The target was an acyl-CoA thioester hydrolase from Alphaproteobacteria.

Target sequence: MTAQKPRPKAEPRSAYREFYEMQTRWSDMDIYGHVNNVVYMQYCDAALNRSLIAAGALELNGSTPIGVVARNSTNYFSEISYPDNVVIGVRVEHIGNTSLLWGFGIFKDGEELTAAVSEYVHVYVNRDTRRPVPLTPELRELAERLYVSASVEEL

Starting minibinder sequence: HYLSSEEQLEDALRRIERVRRRVERAGDDMELVLEIYVPPQPIGEGDDAYYPVILRIRGVDRSDPDRPVLEEKLVYDLDREDAERLREVVRELQ

Co-folded model of the target and the binder:
């Protein structure tokens, strides 16, 4: 009998390395009174870019490589509504030659478990040529600080 | 230490085999679960083009399938041939 693919589960704050606070806006809600799925991506993007800029891994008017999203995915566990405040936890789940697997935990403020979990695969490219480049020292250092292995208990 | 596509494919295959062996040693209640995603379009052009292939390697206990006992999440920068080879290996093992 073949095992089913593991179902994603909500995660605690301890699974993440950095945290960024954001406020929901009235306009974030869809007609059913919940934050639209697209808005979750905006929160994660904002948190990621704040982390990159603070680390010197992204210079808005500079020549630092930029991340191209090769894939993203989100699993939802509970709903967020205005006027909830949101906390975005950030981690790195894999460090490749030119790529990072970013993980995001989306929390309602005051709650211990994620309302949603997102993963982004970023490939870092030269801004002009769009060719893949190795991670810069600043980006690699940041990624190593935020690294959390996805491995569970080993046998 | 920039690995070639071939070196990355070899690393992926070694890790799959390592987890497969651990699952076998753990007994009949354990199963290997593999997931692969190959993007439809490569990144870059010409000789620099590659696919950022996402591989998940899990050991799953049938009694608690939502909590993997072993899990590796990996991104490999593979050329087209190696990406297709890895996809084929994953299919063969499932």
């Amino acid at each position: 009998m073949t095992a089913q693919k593991p179902r994603p589960k909500a995660e605690p704050r301890s699974a993440y390395r950095e945290f960024y606070e954001m406020q929901t806006r009235w306009s974030d809600m869809d007609i059913y009174g919940h934050v639209n799925n697209v808005v979750y991506m905006q929160y994660c993007d904002a948190a990621l870019n704040r982390s990159l800029i603070a680390a010197g891994a992204l210079e808005l008017n500079g020549s630092t490589p930029i991340g191209v999203v090769a894939r993203n995915s989100t699993n939802y566990f509970s709903e967020i509504s205005y006027p909830d405040n949101v906390v975005i936890g950030v981690r790195v789940e894999h460090i490749g030659n030119t790529s990072l697997l970013w993980g995001f935990g989306i929390f309602k403020d005051g709650e211990e478990l994620t309302a949603a979990v997102s993963e982004y695969v970023h490939v870092y490219v030269n801004r002009d040529t769009r060719r893949p480049v190795p991670l810069t020292p600043e980006l690699r250092e940041l990624a190593e600080r935020l690294y959390v292995s996805a491995s569970v208990e080993e046998l | 230490h920039y690995l070639s596509s071939e070196e990355q494919l070899e690393d992926a295959l070694r890790r799959i085999e390592r987890v497969r062996r651990r699952v076998e040693r753990a007994g009949d209640d354990m199963e290997l679960v593999l997931e692969i995603y190959v993007p439809p379009q490569p990144i870059g052009e010409g000789d620099d083009a590659y696919y950022p292939v996402i591989l998940r390697i899990r050991g799953v206990d049938r009694s608690d399938p939502d909590r993997p006992v072993l899990e590796e999440k990996l991104v490999y920068d593979l050329d087209r041939e190696d990406a297709e080879r890895l996809r084929e290996v994953v299919r063969e093992l499932q």

All structures, and the effect of every sequence change, were predicted by computation rather than measured.

## Trial 1: P65V

P65V replaced a binder loop proline that only grazed target Gln4, Pro6 and Arg7. The variant ranked about level with the starting design, which remained the running best. Val65 likewise just brushed Gln4 and Pro6, suggesting that this position contributed little to the interface.

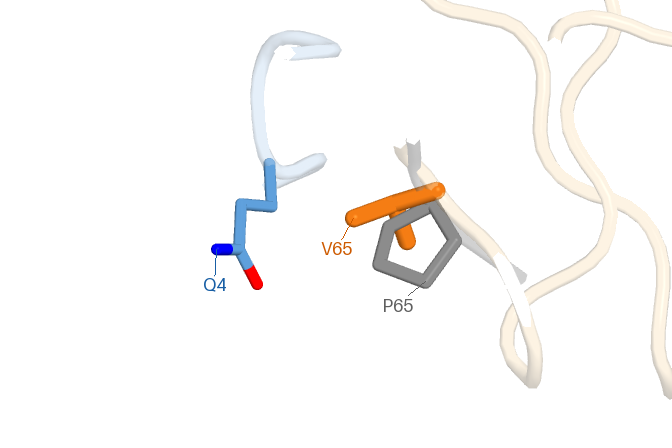
P65V near target Gln4, with the old side chain in gray, the new one in orange and the target in blue. Dashes in these pictures mark polar contacts in a single prediction; a bond that most other predictions lack is treated as absent in the text.

## Trial 2: Y50I

Y50I altered a binder loop tyrosine that rested against target Val123 and Pro132. The result was a better predicted binder and became the running best. Ile50 kept only the Pro132 contact, but binder Val75 now met target Leu101, and binder Asp77 gained hydrogen bonds to target Ser99 and the Thr98 backbone. Binder Glu71 lost its backbone bond to target Ser151, while binder Lys73 moved away from the like-charged target Arg91. The smaller side chain may have let the binder's third strand settle more favorably.

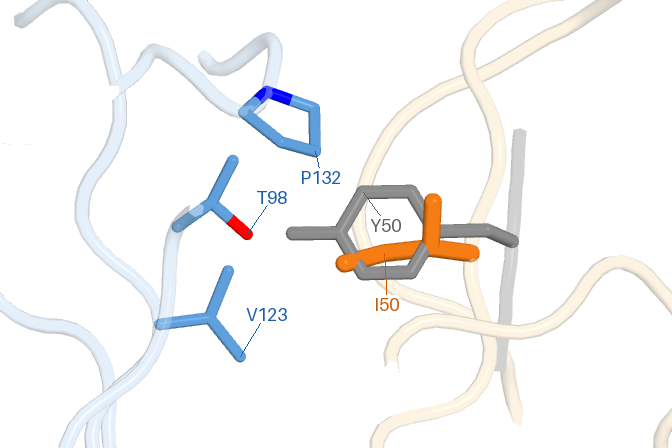
Y50I with target Thr98, Val123 and Pro132.

## Trial 3: E35A and I50T

E35A removed a first-strand glutamate that formed a salt bridge with target Lys5, and I50T replaced the isoleucine lying against target Pro132. Together they ranked lower than the running best and were dropped. Ala35 made no stable contact, Thr50 scarcely reached Pro132, and the recently gained contacts with target Leu101 and Ser99 disappeared. Either the lost charge pair or the reduced nonpolar packing could have been responsible.

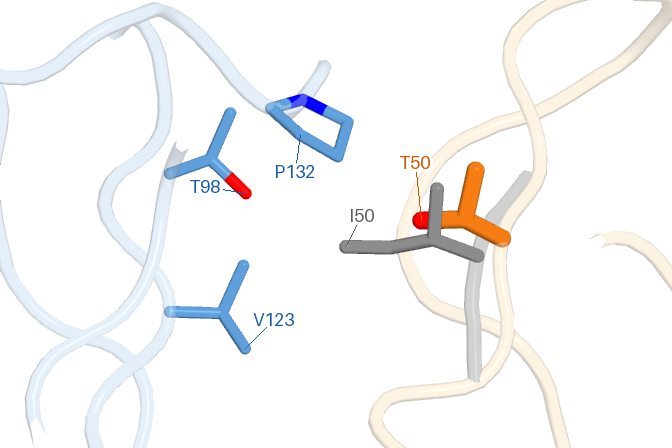
I50T with target Thr98, Val123 and Pro132.

## Trial 4: R22Y and K73Y

R22Y changed a helix arginine in glancing contact with target Leu155. K73Y changed a third-strand lysine that formed salt bridges with target Glu93 and Glu119 and lay against Leu101. This variant was a far poorer predicted binder and was not kept. It could not be placed reliably on the target, so its contacts were unknown. Losing the positive charge between two glutamates was a plausible cause, although neither change was tested alone.

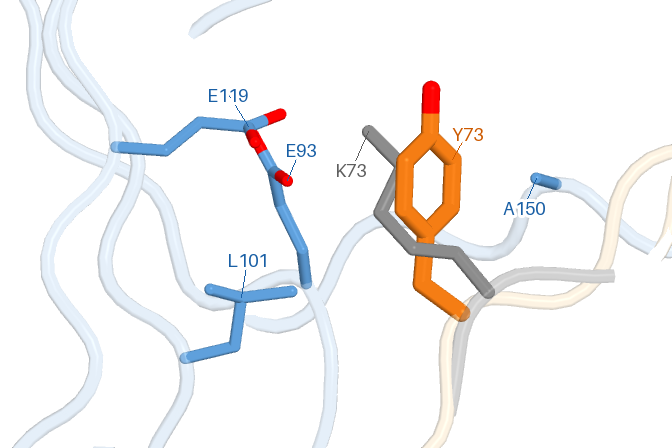
K73Y with target Glu93, Leu101, Glu119 and Ala150.

## Trial 5: Y37W

Y37W enlarged an aromatic residue in the binder's first strand that leaned on target Arg71. The ranking was essentially unchanged, and the running best kept its tyrosine. Trp37 lay against the same arginine, so the larger ring apparently offered nothing extra.

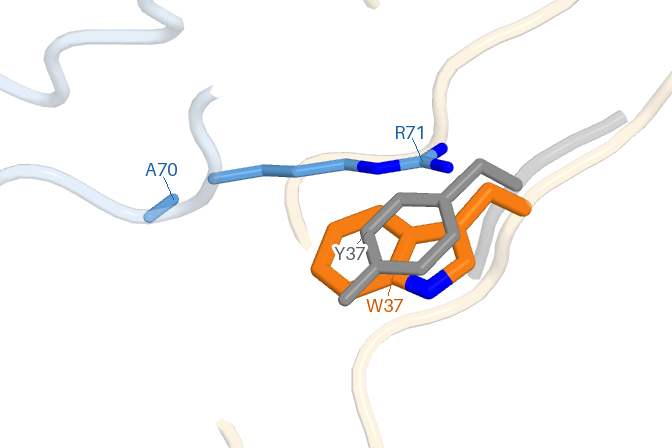
Y37W beside target Ala70 and Arg71.

## Trial 6: L74N

In the binder's third strand, L74N replaced a leucine in contact with target His94. The variant was a comparable predicted binder and was not carried forward. Asn74 still touched His94 and also formed a hydrogen bond with it, which may have offset the loss of nonpolar surface.

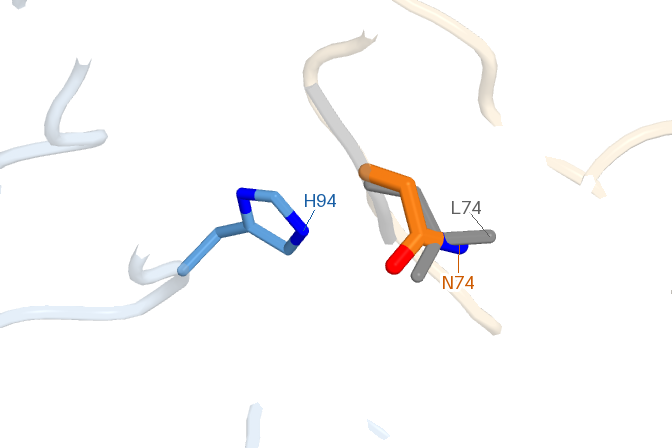
L74N beside target His94.

## Trial 7: E71D

E71D shortened a third-strand glutamate that only skimmed target Ala150 and Val152. It ranked alongside the running best, which stayed in place. Asp71 made similarly faint contact with Ala150 and Ser151, consistent with a minor role for this side chain. Elsewhere, binder Val33 reached target Lys5, and binder Arg56 lost its salt bridge to target Glu119.

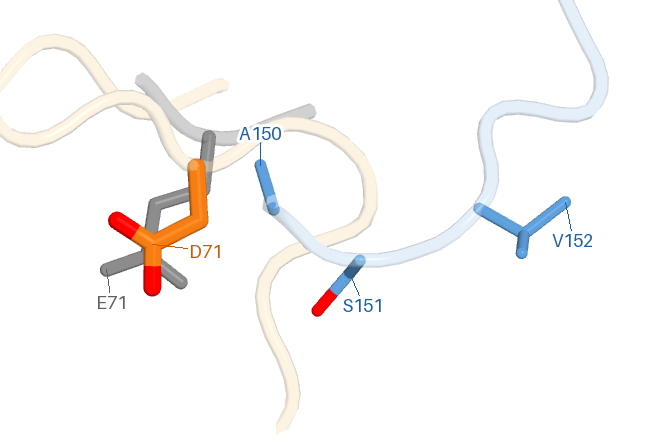
E71D with target Ala150, Ser151 and Val152.

## Trial 8: Y37D and L74N

Y37D replaced the tyrosine next to target Arg71, while L74N again replaced the leucine next to target His94. The pair made no clear difference to the ranking, and neither was retained. Asp37 formed a salt bridge with Arg71, and Asn74 repeated its hydrogen bond. However, binder Ile54 lost contact with Arg71, and binder Asp66 lost a salt bridge to target Arg7, so gains and losses may have cancelled.

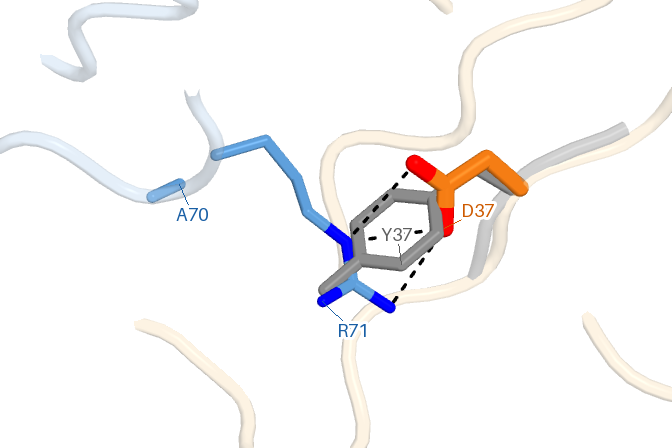
Y37D beside target Ala70 and Arg71.

## Trial 9: R22L and E45Q

R22L in the helix and E45Q in a loop altered binder residues that lightly touched target Leu155 and Arg131, respectively. The variant ranked about the same, leaving the running best as it was. Neither new residue held a contact with the target, and binder Lys73 came closer to target Arg91. Both changed positions appeared peripheral in this background, which pointed indirectly to Lys73 as the more sensitive site in trial 4.

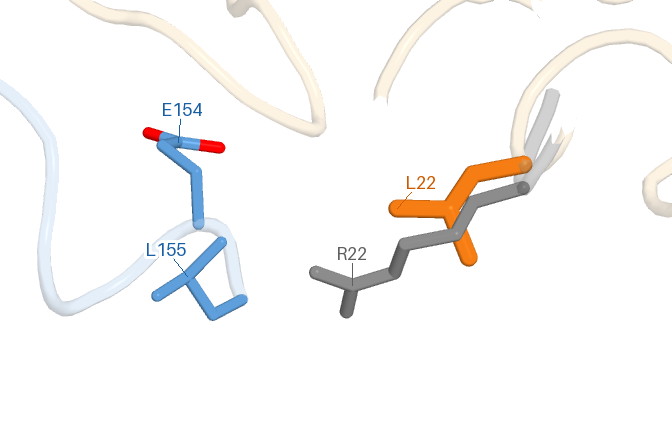
R22L with target Glu154 and Leu155.

## Trial 10: R62H

R62H exchanged a binder loop arginine that made only marginal contact with target Met1. The predicted binder was neither better nor poorer, and the change was set aside. His62 had no consistent partner on the target, and there had probably been little to lose.

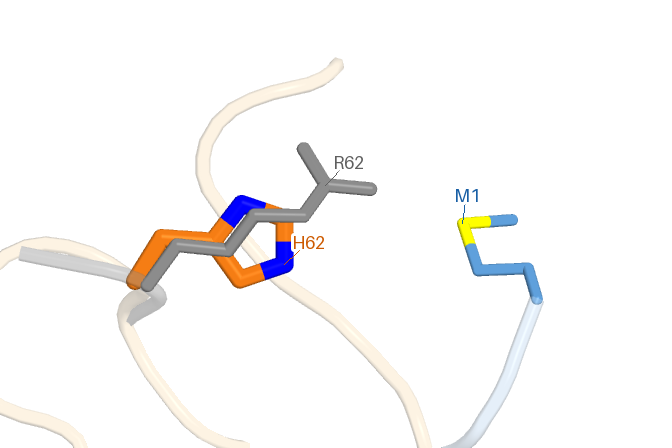
R62H near target Met1.

## Trial 11: P39W

P39W put tryptophan in place of a binder loop proline that had no stable target contact. The variant ranked lower and was discarded. Trp39 reached target Ala70 and binder Val69 met target Glu154, but binder Lys73 came away from target Leu101. The bulky ring, or the loss of proline's backbone constraint, may have disturbed the fit, though the contacts gave no clear explanation.

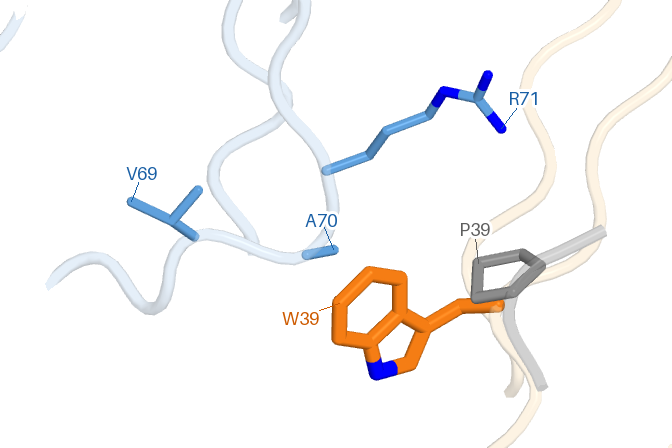
P39W with target Val69, Ala70 and Arg71.

## Trial 12: V33I and V69R

V33I altered a first-strand valine touching target Ala3, and V69R a third-strand valine touching target Leu155. This combination ranked higher, and both changes entered the running best. Ile33 only brushed target Gln4. Arg69 preserved the Leu155 contact and engaged target Glu154 through a salt bridge, backbone pairing and a further hydrogen bond to its backbone. A firmer hold on the target's acidic C-terminal tail was a likely reason, but the two contributions were not separated.

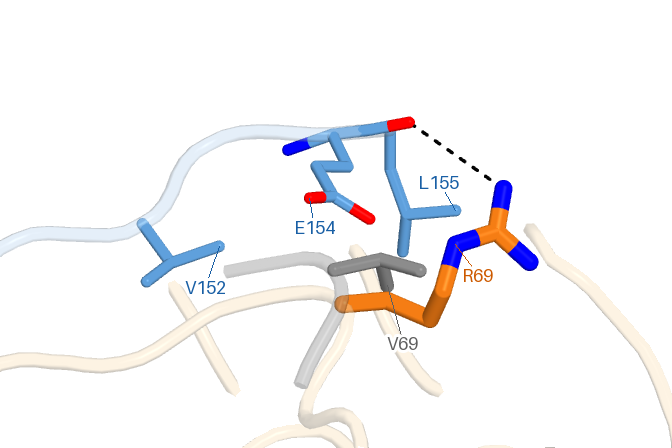
V69R with target Val152, Glu154 and Leu155.

## Trial 13: P68N

P68N replaced a binder loop proline that sat against target Pro6. A poorer predicted binder resulted, so the proline stayed. Asn68 still contacted Pro6, and binder Glu31 even gained a hydrogen bond to the backbone of target Ala3. The contacts did not account for the decline; proline may have helped by stiffening the loop or by offering a nonpolar ring.

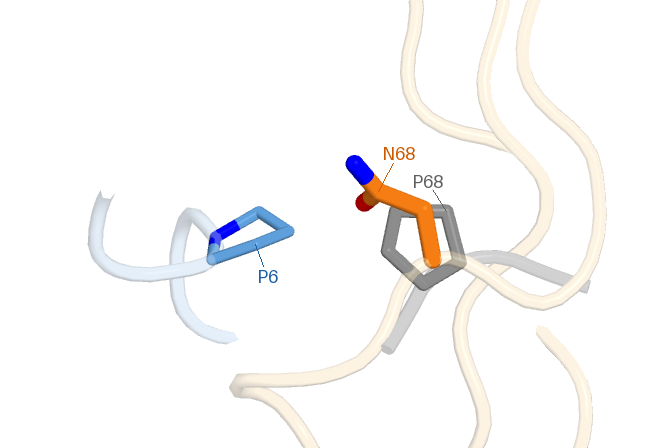
P68N beside target Pro6.

## Trial 14: E31R

E31R reversed the charge of a first-strand residue that scarcely met target Met1. The ranking held steady, and the change was not adopted. Arg31 found no lasting partner, while binder Ile50 picked up contact with target Val123. Charge at this position seemed to matter little.

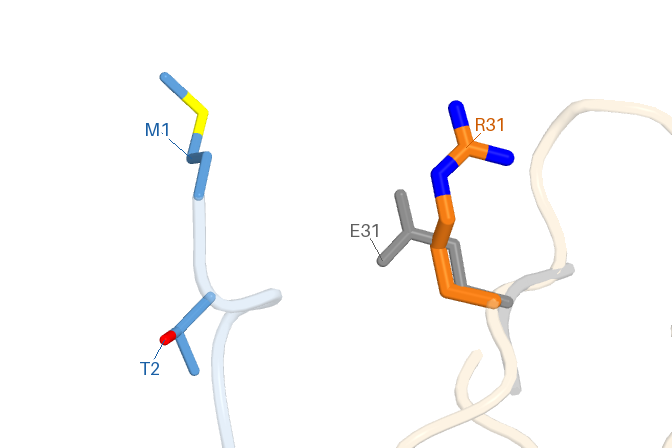
E31R near target Met1 and Thr2.

## Trial 15: I54Y

In the binder's second strand, I54Y replaced an isoleucine nestled against target Arg71 and Val121. The variant was a far better predicted binder and became the running best. Tyr54 lay against target Arg71 and Leu101 and formed a hydrogen bond with Glu119, which lost its salt bridge to binder Arg56. Binder Glu35 gained a salt bridge to Arg71 while packing less closely with target Lys5, and binder Glu72 no longer sat near the like-charged target Glu153. Tyrosine probably suited this mixed surface because its ring covered nonpolar atoms while its hydroxyl reached a carboxylate.

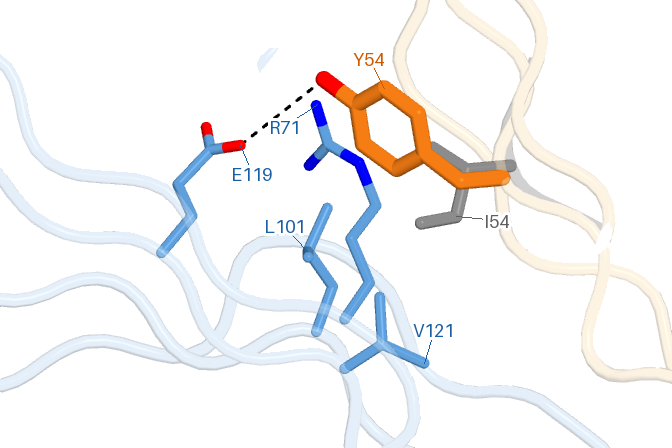
I54Y with target Arg71, Leu101, Glu119 and Val121.

## Trial 16: R22F and K73R

R22F replaced the helix arginine, which by then formed a salt bridge with target Glu153 and a hydrogen bond to the Leu155 backbone. K73R replaced the lysine that bridged target Glu93 and Glu119, touched Ala150 and lay near Arg91. The pair ranked lower and was not kept. Phe22 rested on Leu155, but binder Ala26 and Met30 lost that contact, and binder Arg18 lost its salt bridge to Glu153. Arg73 stayed near Arg91 and paired with Glu93 but no longer with Glu119. A looser hold on the tail, a poorer fit between the glutamates, or both could explain the result.

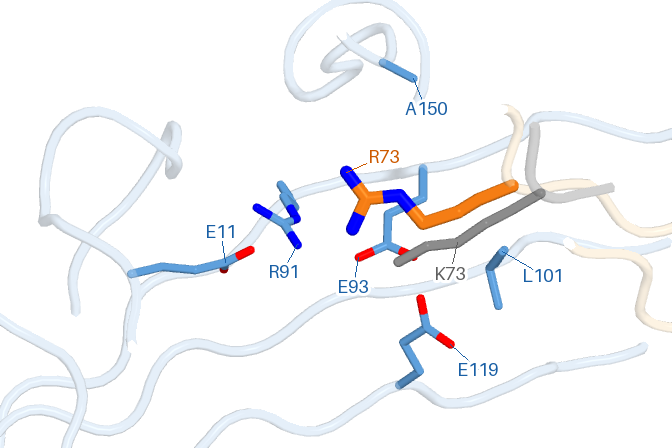
K73R with target Glu11, Arg91, Glu93, Leu101, Glu119 and Ala150.

## Overall best design

The best design came from trial 15. It carried V33I, Y50I, I54Y and V69R and ranked far higher than the start, with a confidently predicted interface.

Final sequence: HYLSSEEQLEDALRRIERVRRRVERAGDDMELILEIYVPPQPIGEGDDAIYPVYLRIRGVDRSDPDRPRLEEKLVYDLDREDAERLREVVRELQ

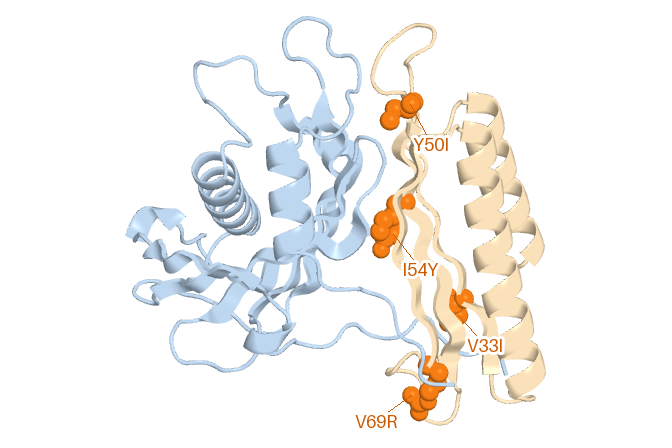
The final complex, with the target in pale blue, the binder in pale orange and side chains that differ from the start as orange spheres.

## What the predictions favored

The predictions favored a binder whose strands covered target Ala70, Arg71, Leu101, Val121 and Val123 while satisfying nearby charges. The clearest preference was for tyrosine at binder position 54, combining ring packing with a hydrogen bond to target Glu119. Isoleucine was preferred to tyrosine at position 50, beside target Pro132. Paired changes suggested, less directly, lysine at 73 between target Glu93 and Glu119, arginine at 69 against the acidic tail, and glutamate at 35 near target Lys5 and Arg71. Binder Pro52 and Val75 supplied nonpolar packing and Asp77 supplied hydrogen bonds, although none was varied.

Binder positions 31, 37, 45, 62, 65, 71 and 74 tolerated the substitutions tried, without benefit. The predictions argued against replacing binder Pro39 with tryptophan or Pro68 with asparagine, combining alanine at 35 with threonine at 50, and pairing an aromatic residue at 22 with the loss of Lys73, even when arginine preserved its charge.